Biochemist: The site on this YARHG domain-containing protein from Prolixibacteraceae puts a greasy helical stretch beside charged and polar groups. How does an 84-residue minibinder cover the one while satisfying the other?

The target is: MRKIILFICMALGLVHQGWGQNKSIDSLRIAFDQCYGLDVILTNGKKYFPDSTPVVGHPYWKSKETFLGSLTISGRTFMNQQLKYELNKQQFVLFYTNYNGQPCQIILNNTAIDSVRTGDCLFVPNKNPDIHQPFIQLISTGNLTCYIVWNKELNLNTMGATAGYEYTKDYSRYYLTYKGSDYRFKNKSSFLGVFNRKEKVSIRKYISSNGLKFKRMADNDLKKLIRFCEQTLI

The starting binder is: SSAEERRLQQVAYDTLDAIAKIAHSQEALARGDRRRARRLAEEAMAHIRQGQRRTRGLKPPLSRLFRRALNMLERRARRQLRRI

Predicted starting complex, target first:
Amino acid sequence: MRKIILFICMALGLVHQGWGQNKSIDSLRIAFDQCYGLDVILTNGKKYFPDSTPVVGHPYWKSKETFLGSLTISGRTFMNQQLKYELNKQQFVLFYTNYNGQPCQIILNNTAIDSVRTGDCLFVPNKNPDIHQPFIQLISTGNLTCYIVWNKELNLNTMGATAGYEYTKDYSRYYLTYKGSDYRFKNKSSFLGVFNRKEKVSIRKYISSNGLKFKRMADNDLKKLIRFCEQTLI
Amino acid sequence: SSAEERRLQQVAYDTLDAIAKIAHSQEALARGDRRRARRLAEEAMAHIRQGQRRTRGLKPPLSRLFRRALNMLERRARRQLRRI
């Protein structure tokens, strides 16, 4: 990679100018990470091989196609990364082109991932020990925190014309964290059950006035609902 | 080769990490945080020594370039440690 020499020459030039260049030095280091950080971090990463067994469906969050996201791993952020989130195995797979121009598919180390962001979706490590999944989608954080736990299963289908393995649809579990406790909700009733009687009055009115439906609520509408609920907390 | 490119990337990281930590050590000392200044300068020395070892895996003229750079950084890191 011809750019490495350019980075080093620029860095040595900054050293020659003196110590007042700390911001420029830090910027060069970040830019070098964007170019080469993944090759270095993933030197011993496990190669990803999709299962060859004939199966119906796919194991991935939302789509079988890669999504574009920002990956923060080992304290370093890499933008514009091609990823898949494998829900049945609860792992992220990075699809990138190495310095030789060769496509690579690497299973990311779950304990090294600080976050994955794609569009308005933010995945972070799960801190609730009662939940088996290592990652959550964070909807809103504050005095009232809301998050989603995603899962897929691989089932053996013995019914129908051909027996075989089939991935489930994406399924999700929704949680609120309030006063140090986590509450699962599935619908309006279980959501409202987190709040006291006085709080419920305002929240129920907000849900009705905005036409919110818990079966098909967009993430942004849920975020707005959580922010409204936060305003009603005592 | 891919092995040589990987070695070059590693030595470049060693060099950049050393430069950054020397600069941050100087800043910490200027603020009066001598403990942090010493820690950062010692970490810079570790990066320099690792880079000096890895430079042996590079072919000329790259091996000469990085050897000269890392030797200069070693002198600066040692000077910084004496000031702390």
């Amino acid at each position: 990679m011809r750019k490495i020499i350019l980075f080093i020459c620029m860095a040595l030039g900054l050293v020659h100018q003196g110590w007042g260049q700390n911001k420029s030095i830090d910027s060069l280091r970040i830019a070098f990470d964007q170019c080469y950080g993944l090759d270095v971090i993933l030197t011993n990463g496990k190669k990803y091989f999709p299962d060859s067994t004939p199966v119906v469906g796919h194991p991935y969050w939302k789509s079988k196609e890669t999504f574009l996201g920002s990956l923060t791993i080992s304290g370093r952020t890499f933008m514009n990364q091609q990823l898949k989130y494998e829900l049945n195995k609860q792992q992220f797979v990075l699809f990138y082109t190495n310095y030789n121009g060769q496509p690579c598919q690497i299973i990311l180390n779950n304990t090294a991932i600080d976050s994955v962001r794609t569009g308005d979706c933010l995945f972070v490590p799960n801190k609730n020990p009662d939940i088996h999944q290592p990652f959550i989608q964070l909807i809103s954080t504050g005095n009232l925190t809301c998050y989603i736990v995603w899962n897929k299963e691989l089932n053996l289908n013995t019914m129908g014309a051909t027996a075989g393995y089939e991935y489930t649809k994406d399924y999700s579990r929704y949680y609120l964290t309030y006063k140090g406790s986590d509450y699962r909700f599935k619908n309006k009733s279980s959501f409202l059950g987190v709040f006291n009687r006085k709080e419920k009055v305002s929240i129920r009115k907000y849900i009705s006035s905005n036409g919110l439906k818990f079966k098909r609520m967009a993430d942004n509408d849920l975020k707005k609902l959580i922010r409204f609920c936060e305003q009603t907390l005592i | 080769s891919s092995a040589e490119e990987r070695r070059l990337q590693q030595v470049a990281y060693d060099t950049l990490d050393a430069i950054a930590k020397i600069a941050h050590s100087q800043e910490a000392l200027a603020r009066g945080d001598r403990r942090r200044a010493r820690r950062l300068a010692e970490e810079a020395m570790a990066h320099i020594r690792q880079g000096q070892r890895r430079t042996r895996g590079l072919k000329p003229p790259l091996s000469r370039l990085f050897r000269r750079a890392l030797n200069m950084l070693e002198r600066r890191a040692r000077r910084q440690l004496r000031r702390i």

Structural biologist: Initially, binder helices 1 and 3 lie against hydrophobic target residues such as I8, L12 and F32, while helix 1 also reaches the target's N22, D26 and R29. Every structure and binding outcome here is computed, not measured. Each trial mutates the reference, meaning the best binder so far.

Biochemist: I only want mutations that improve predicted binding. Do A23->L and L62->V qualify?

Structural biologist: They do; predicted binding rises, and this becomes the reference. In helix 1, A23 offered a backbone hydrogen bond to target N22, whereas leucine nestles against target V15, G18, W19 and I25. In helix 3, valine keeps only a trace of L62's contact with target I5. The added hydrophobic burial is a plausible cause, though the mutations are not separated.

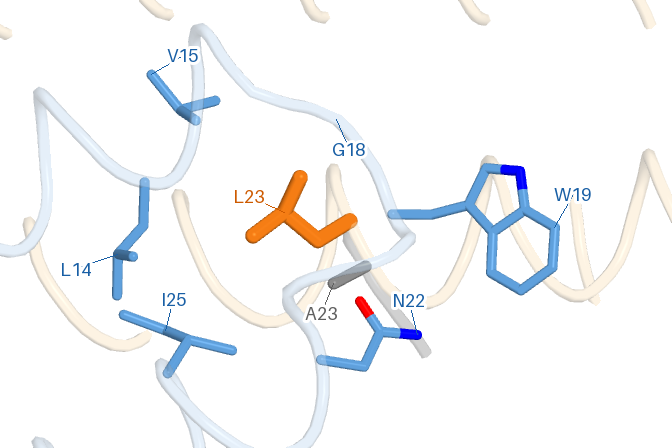
A23->L among target V15, G18, W19 and I25, with the old side chain gray, the new one orange and target residues blue. In every panel, a dashed line is a polar contact in that particular model; the text counts only contacts that most of the models share.

Biochemist: Characterise the effect of D17->S with F66->D.

Structural biologist: Neutral: predicted binding is about the same, so the reference stays. Position 17 trades a salt bridge to target R29 for a hydrogen bond, and helix 3 loses F66's contact with target I5 and I8. New contacts from binder L16 and A20 may compensate.

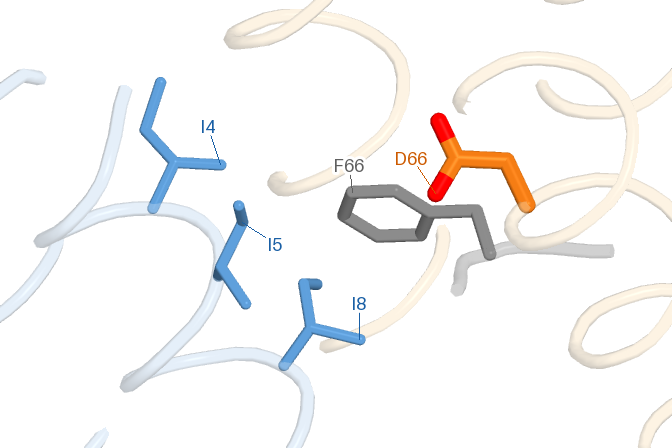
F66->D beside target I4, I5 and I8.

Biochemist: What does H47->D do to the interaction?

Structural biologist: It tightens it greatly in the prediction, giving a new reference. H47, in helix 2, had no lasting partner, but aspartate forms a salt bridge with target R76. Binder K21 also gains a hydrogen bond to the backbone of target T77. Pairing with the arginine probably anchors the binder against this strand.

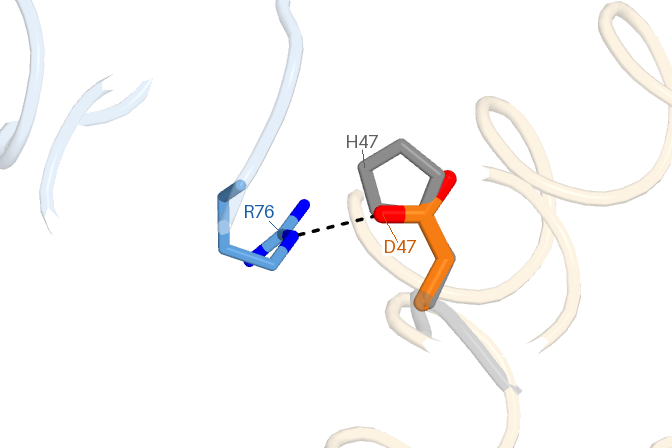
H47->D near target R76, with the old binder laid onto the new pose.

Biochemist: Are Q9->Y and K21->H likely to reinforce binding?

Structural biologist: No, they likely undermine it badly, and neither is kept. Q9 rested against target Y36, and tyrosine also reaches target I4, D39 and Y99. But histidine gives up K21's contacts with target T77 and M79, and binder D14 loses its salt bridge to target R76. Extra contact at one spot apparently cannot offset those losses.

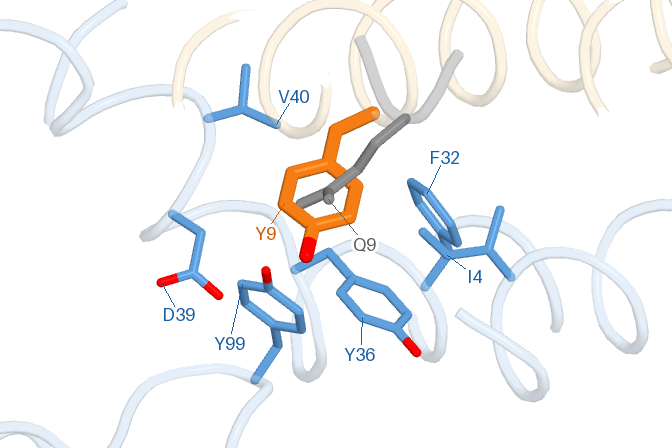
Q9->Y among target I4, Y36, D39 and Y99.

Biochemist: Rate Q26->H with D47->T for affinity.

Structural biologist: Strongly negative, the prediction says, so the reference stands. Histidine touches target W19 just as glutamine did. Threonine, however, cannot keep D47's salt bridge to target R76, and binder D17 loses its bridge there too. Given what aspartate achieved alone, I suspect position 47.

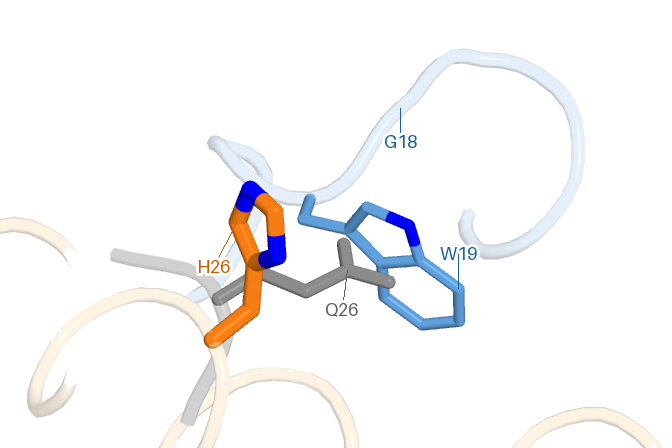
Q26->H beside target G18 and W19.

Biochemist: Good or bad for binding: H24->N with M72->V?

Structural biologist: Very bad, as modelled, and both are dropped. H24, in helix 1, lay against target N22 and hydrogen-bonded to target D26; asparagine bonds only to N22. In helix 3, valine loses M72's faint touch on target L12 and V15. Losing the link to D26 may matter more.

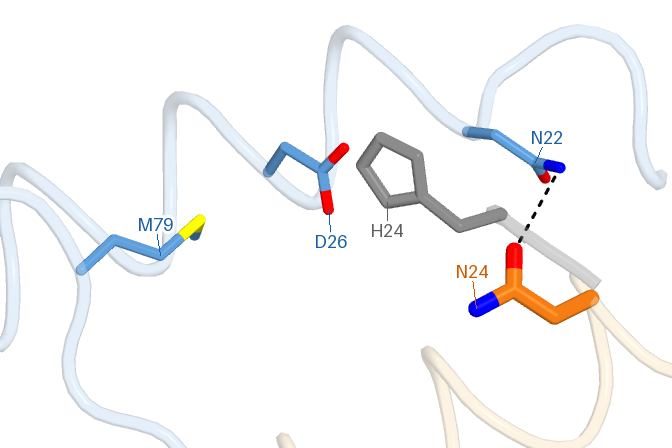
H24->N near target N22, D26 and M79.

Biochemist: Do Q9->G and D14->Y make the cut?

Structural biologist: They don't; predicted binding goes down. Glycine gives up the contact with target Y36, merely grazing target I4 and F32, and it generally destabilises helices. Tyrosine still touches target R76 but lacks D14's charge for a salt bridge. Either could be responsible.

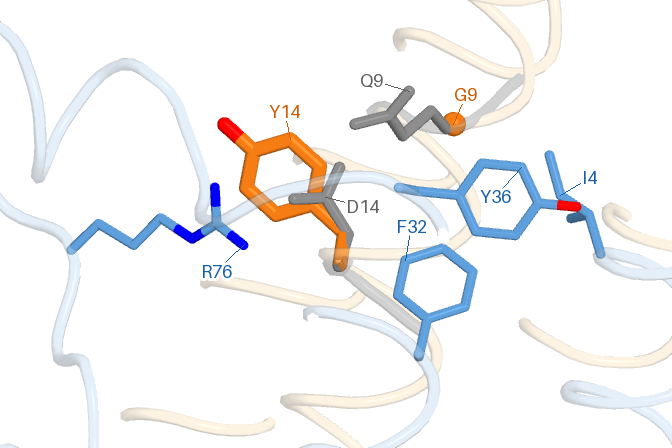
Q9->G and D14->Y with target I4, F32, Y36 and R76.

Biochemist: How would you characterise Q9->E with L23->K?

Structural biologist: Highly unfavourable: predicted binding suffers, and the pair is discarded. No reliable docking emerges, so I can only reason from the old contacts. Lysine would bring charge into leucine's niche by target V15, W19 and I25, while glutamate would put charge beside target Y36.

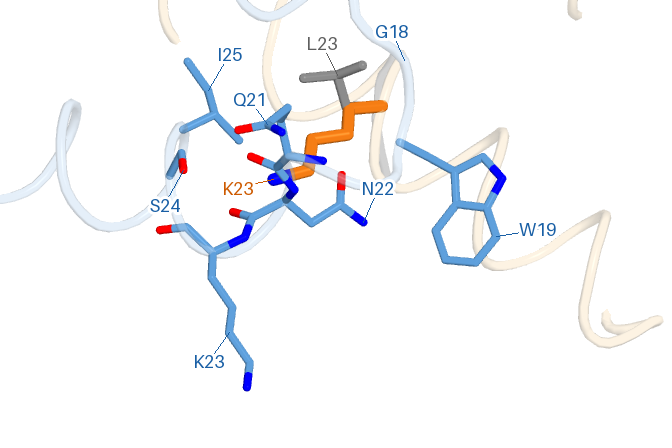
L23->K laid onto the earlier design's pose, near target G18, W19, N22 and I25.

Biochemist: Say what E5->L does to the interaction.

Structural biologist: It is predicted to loosen it sharply, so E5 stays. Near the start of helix 1, glutamate only brushed target M1, I4 and Y36, and leucine brushes M1 and I4. Binder Y13 and L16 shed some contacts farther along, but the local change does not explain so large a drop.

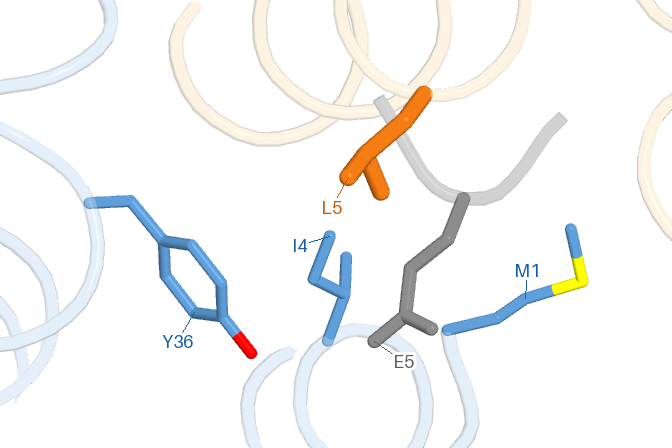
E5->L near target M1, I4 and Y36.

Biochemist: Would D17->L with K21->E reinforce the interaction?

Structural biologist: No, it is likely much weakened, and the reference holds. D17 bridged target R29 and R76, while K21 engaged target T77 and M79. The variant cannot be placed with confidence. Presumably leucine leaves the arginines without a partner, and glutamate cannot donate a hydrogen bond as lysine can.

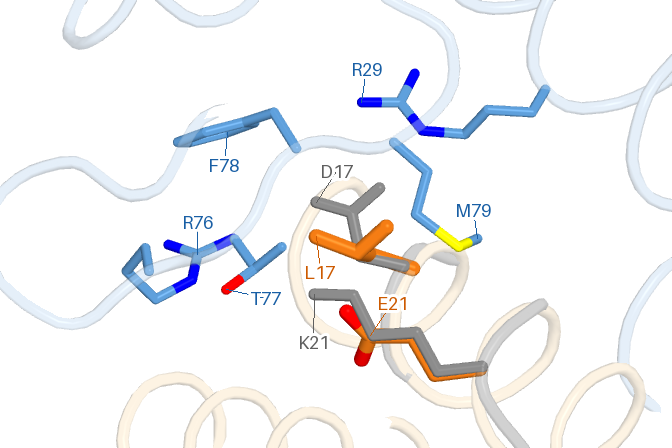
D17->L and K21->E laid onto the earlier design's pose, near target R29, R76, T77 and M79.

Biochemist: Positive, negative or null for affinity: Q26->I with R54->K?

Structural biologist: Positive, most likely, and this becomes the reference. Isoleucine keeps the contact with target W19, offering a more hydrophobic surface to its ring. In helix 2, lysine remains a positive charge near target R76, as arginine was. Binder L23 also exchanges target V15 and W19 for L14. The contacts do not reveal which mutation helps.

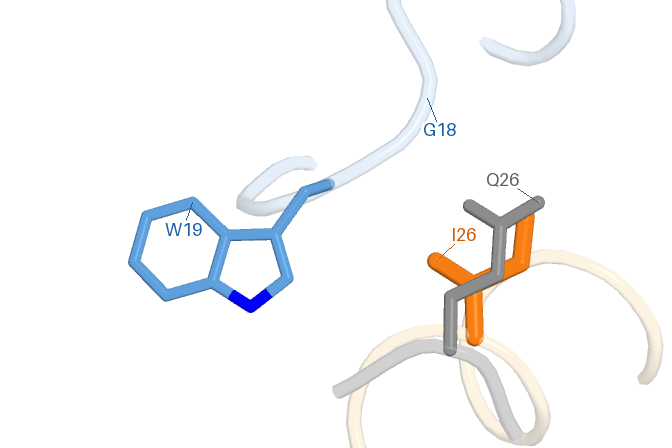
Q26->I beside target G18 and W19.

Biochemist: Is H24->R with E43->Y good or bad?

Structural biologist: Very bad for predicted binding, so neither is adopted. Arginine gains a salt bridge with target D26 but loses histidine's close fit against target N22 and M79. In helix 2, tyrosine touches target T77 without E43's hydrogen bond to it. A new salt bridge evidently does not guarantee a gain.

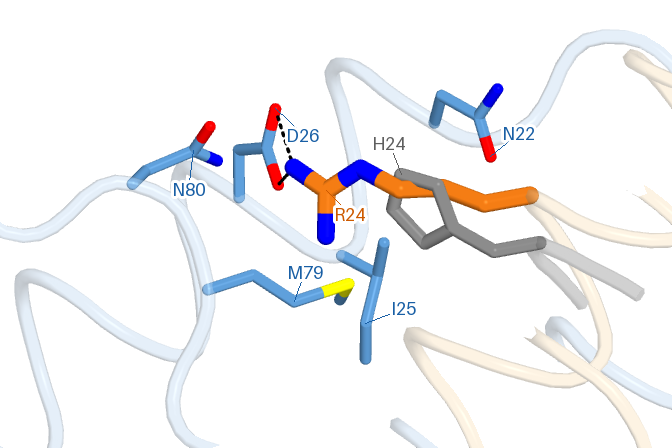
H24->R near target N22, D26 and M79.

Biochemist: Do Y13->N and E43->N qualify as an improvement?

Structural biologist: No; predicted binding falls steeply, and both are rejected. Y13 lay against target F32, L38 and D39 and hydrogen-bonded to the backbone of target Y36 and G37. The smaller asparagine still touches F32 but bonds to target R29 and R76 instead. N43 loses target T77 altogether. Either loss could contribute.

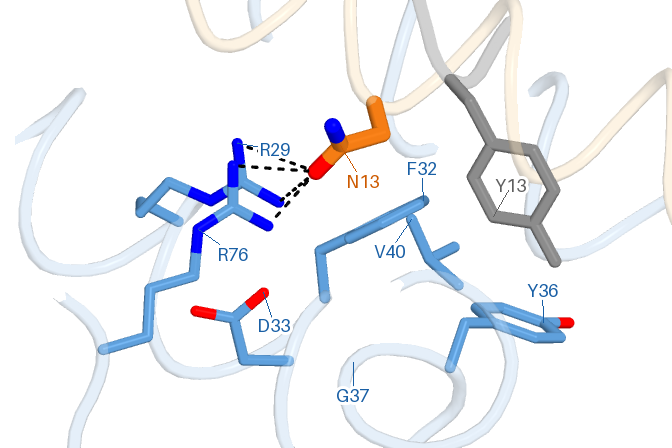
Y13->N among target R29, F32, Y36, G37 and R76.

Biochemist: Characterise H24->Q with I26->M.

Structural biologist: Strongly unfavourable in the prediction, leaving the reference unchanged. Methionine still meets target W19, but glutamine only skims target N22, D26 and R29, without histidine's hydrogen bonds. Every replacement of H24 has accompanied a large drop, which suggests its ring fits especially well, although none was made alone.

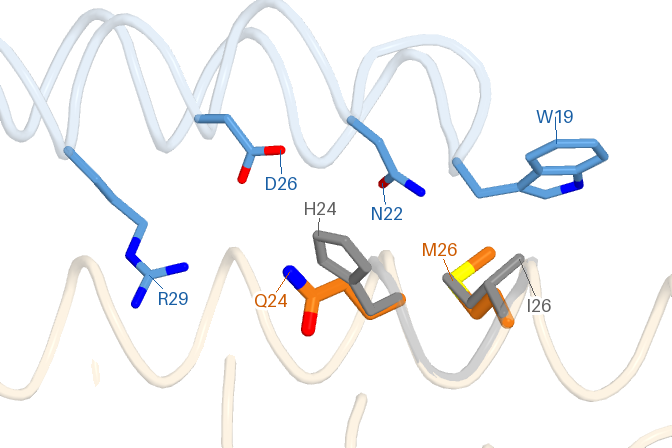
H24->Q and I26->M near target W19, N22, D26 and R29, with the old binder laid onto the new pose.

Biochemist: What does L23->N do to the interaction?

Structural biologist: It loosens the modelled interaction greatly, so leucine stays. L23 fitted among target L14, G18, Q21 and I25. Asparagine moves to target W19 and G20, hydrogen-bonding to the latter's backbone. The pose shifts, and binder Q9 and Y13 lose their bonds to the target backbone. A nonpolar side chain here seems to keep helix 1 in register.

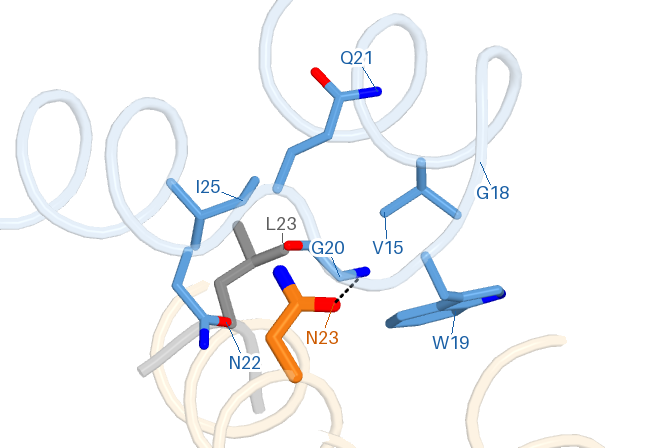
L23->N near target G18, W19, G20, Q21 and I25.

Biochemist: Which design comes out best overall?

Structural biologist: The one carrying A23->L, Q26->I, H47->D, R54->K and L62->V. It is predicted to bind far better than the start, with a confidently modelled interface.

Its sequence is: SSAEERRLQQVAYDTLDAIAKILHSIEALARGDRRRARRLAEEAMADIRQGQRKTRGLKPPVSRLFRRALNMLERRARRQLRRI

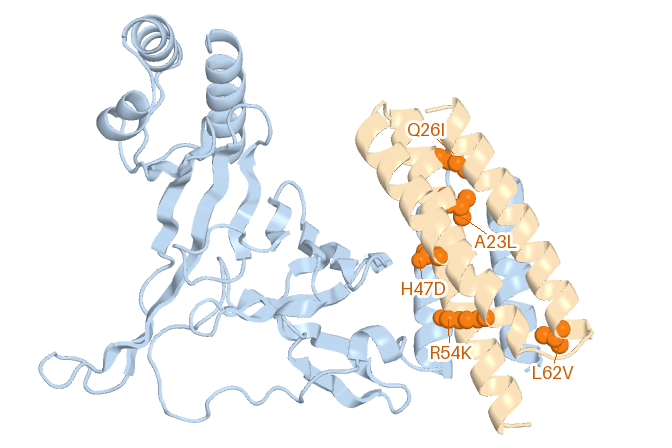
The whole final complex, target pale blue and binder pale orange, with side chains that differ from the start as orange spheres.

Biochemist: So what does this target want from a binder?

Structural biologist: The predictions favor a hydrophobic face along helix 1, with binder L16 and I19 covering the target's nonpolar helical surface, leucine at 23 against target I25, and perhaps isoleucine at 26 on target W19. Around target R76 they favor acidic side chains, most clearly D47, supported by D14 and D17.

They also favor keeping binder Y13's ring and hydrogen bonds, H24 between target N22 and D26, and K21 and E43 at target T77, though that evidence comes from paired mutations. E5 is best kept too, for unclear reasons, while F66 appears more dispensable. They disfavor polar or charged residues at 23, removing the acids around target R76, and trading well-placed hydrogen bonds for mere bulk.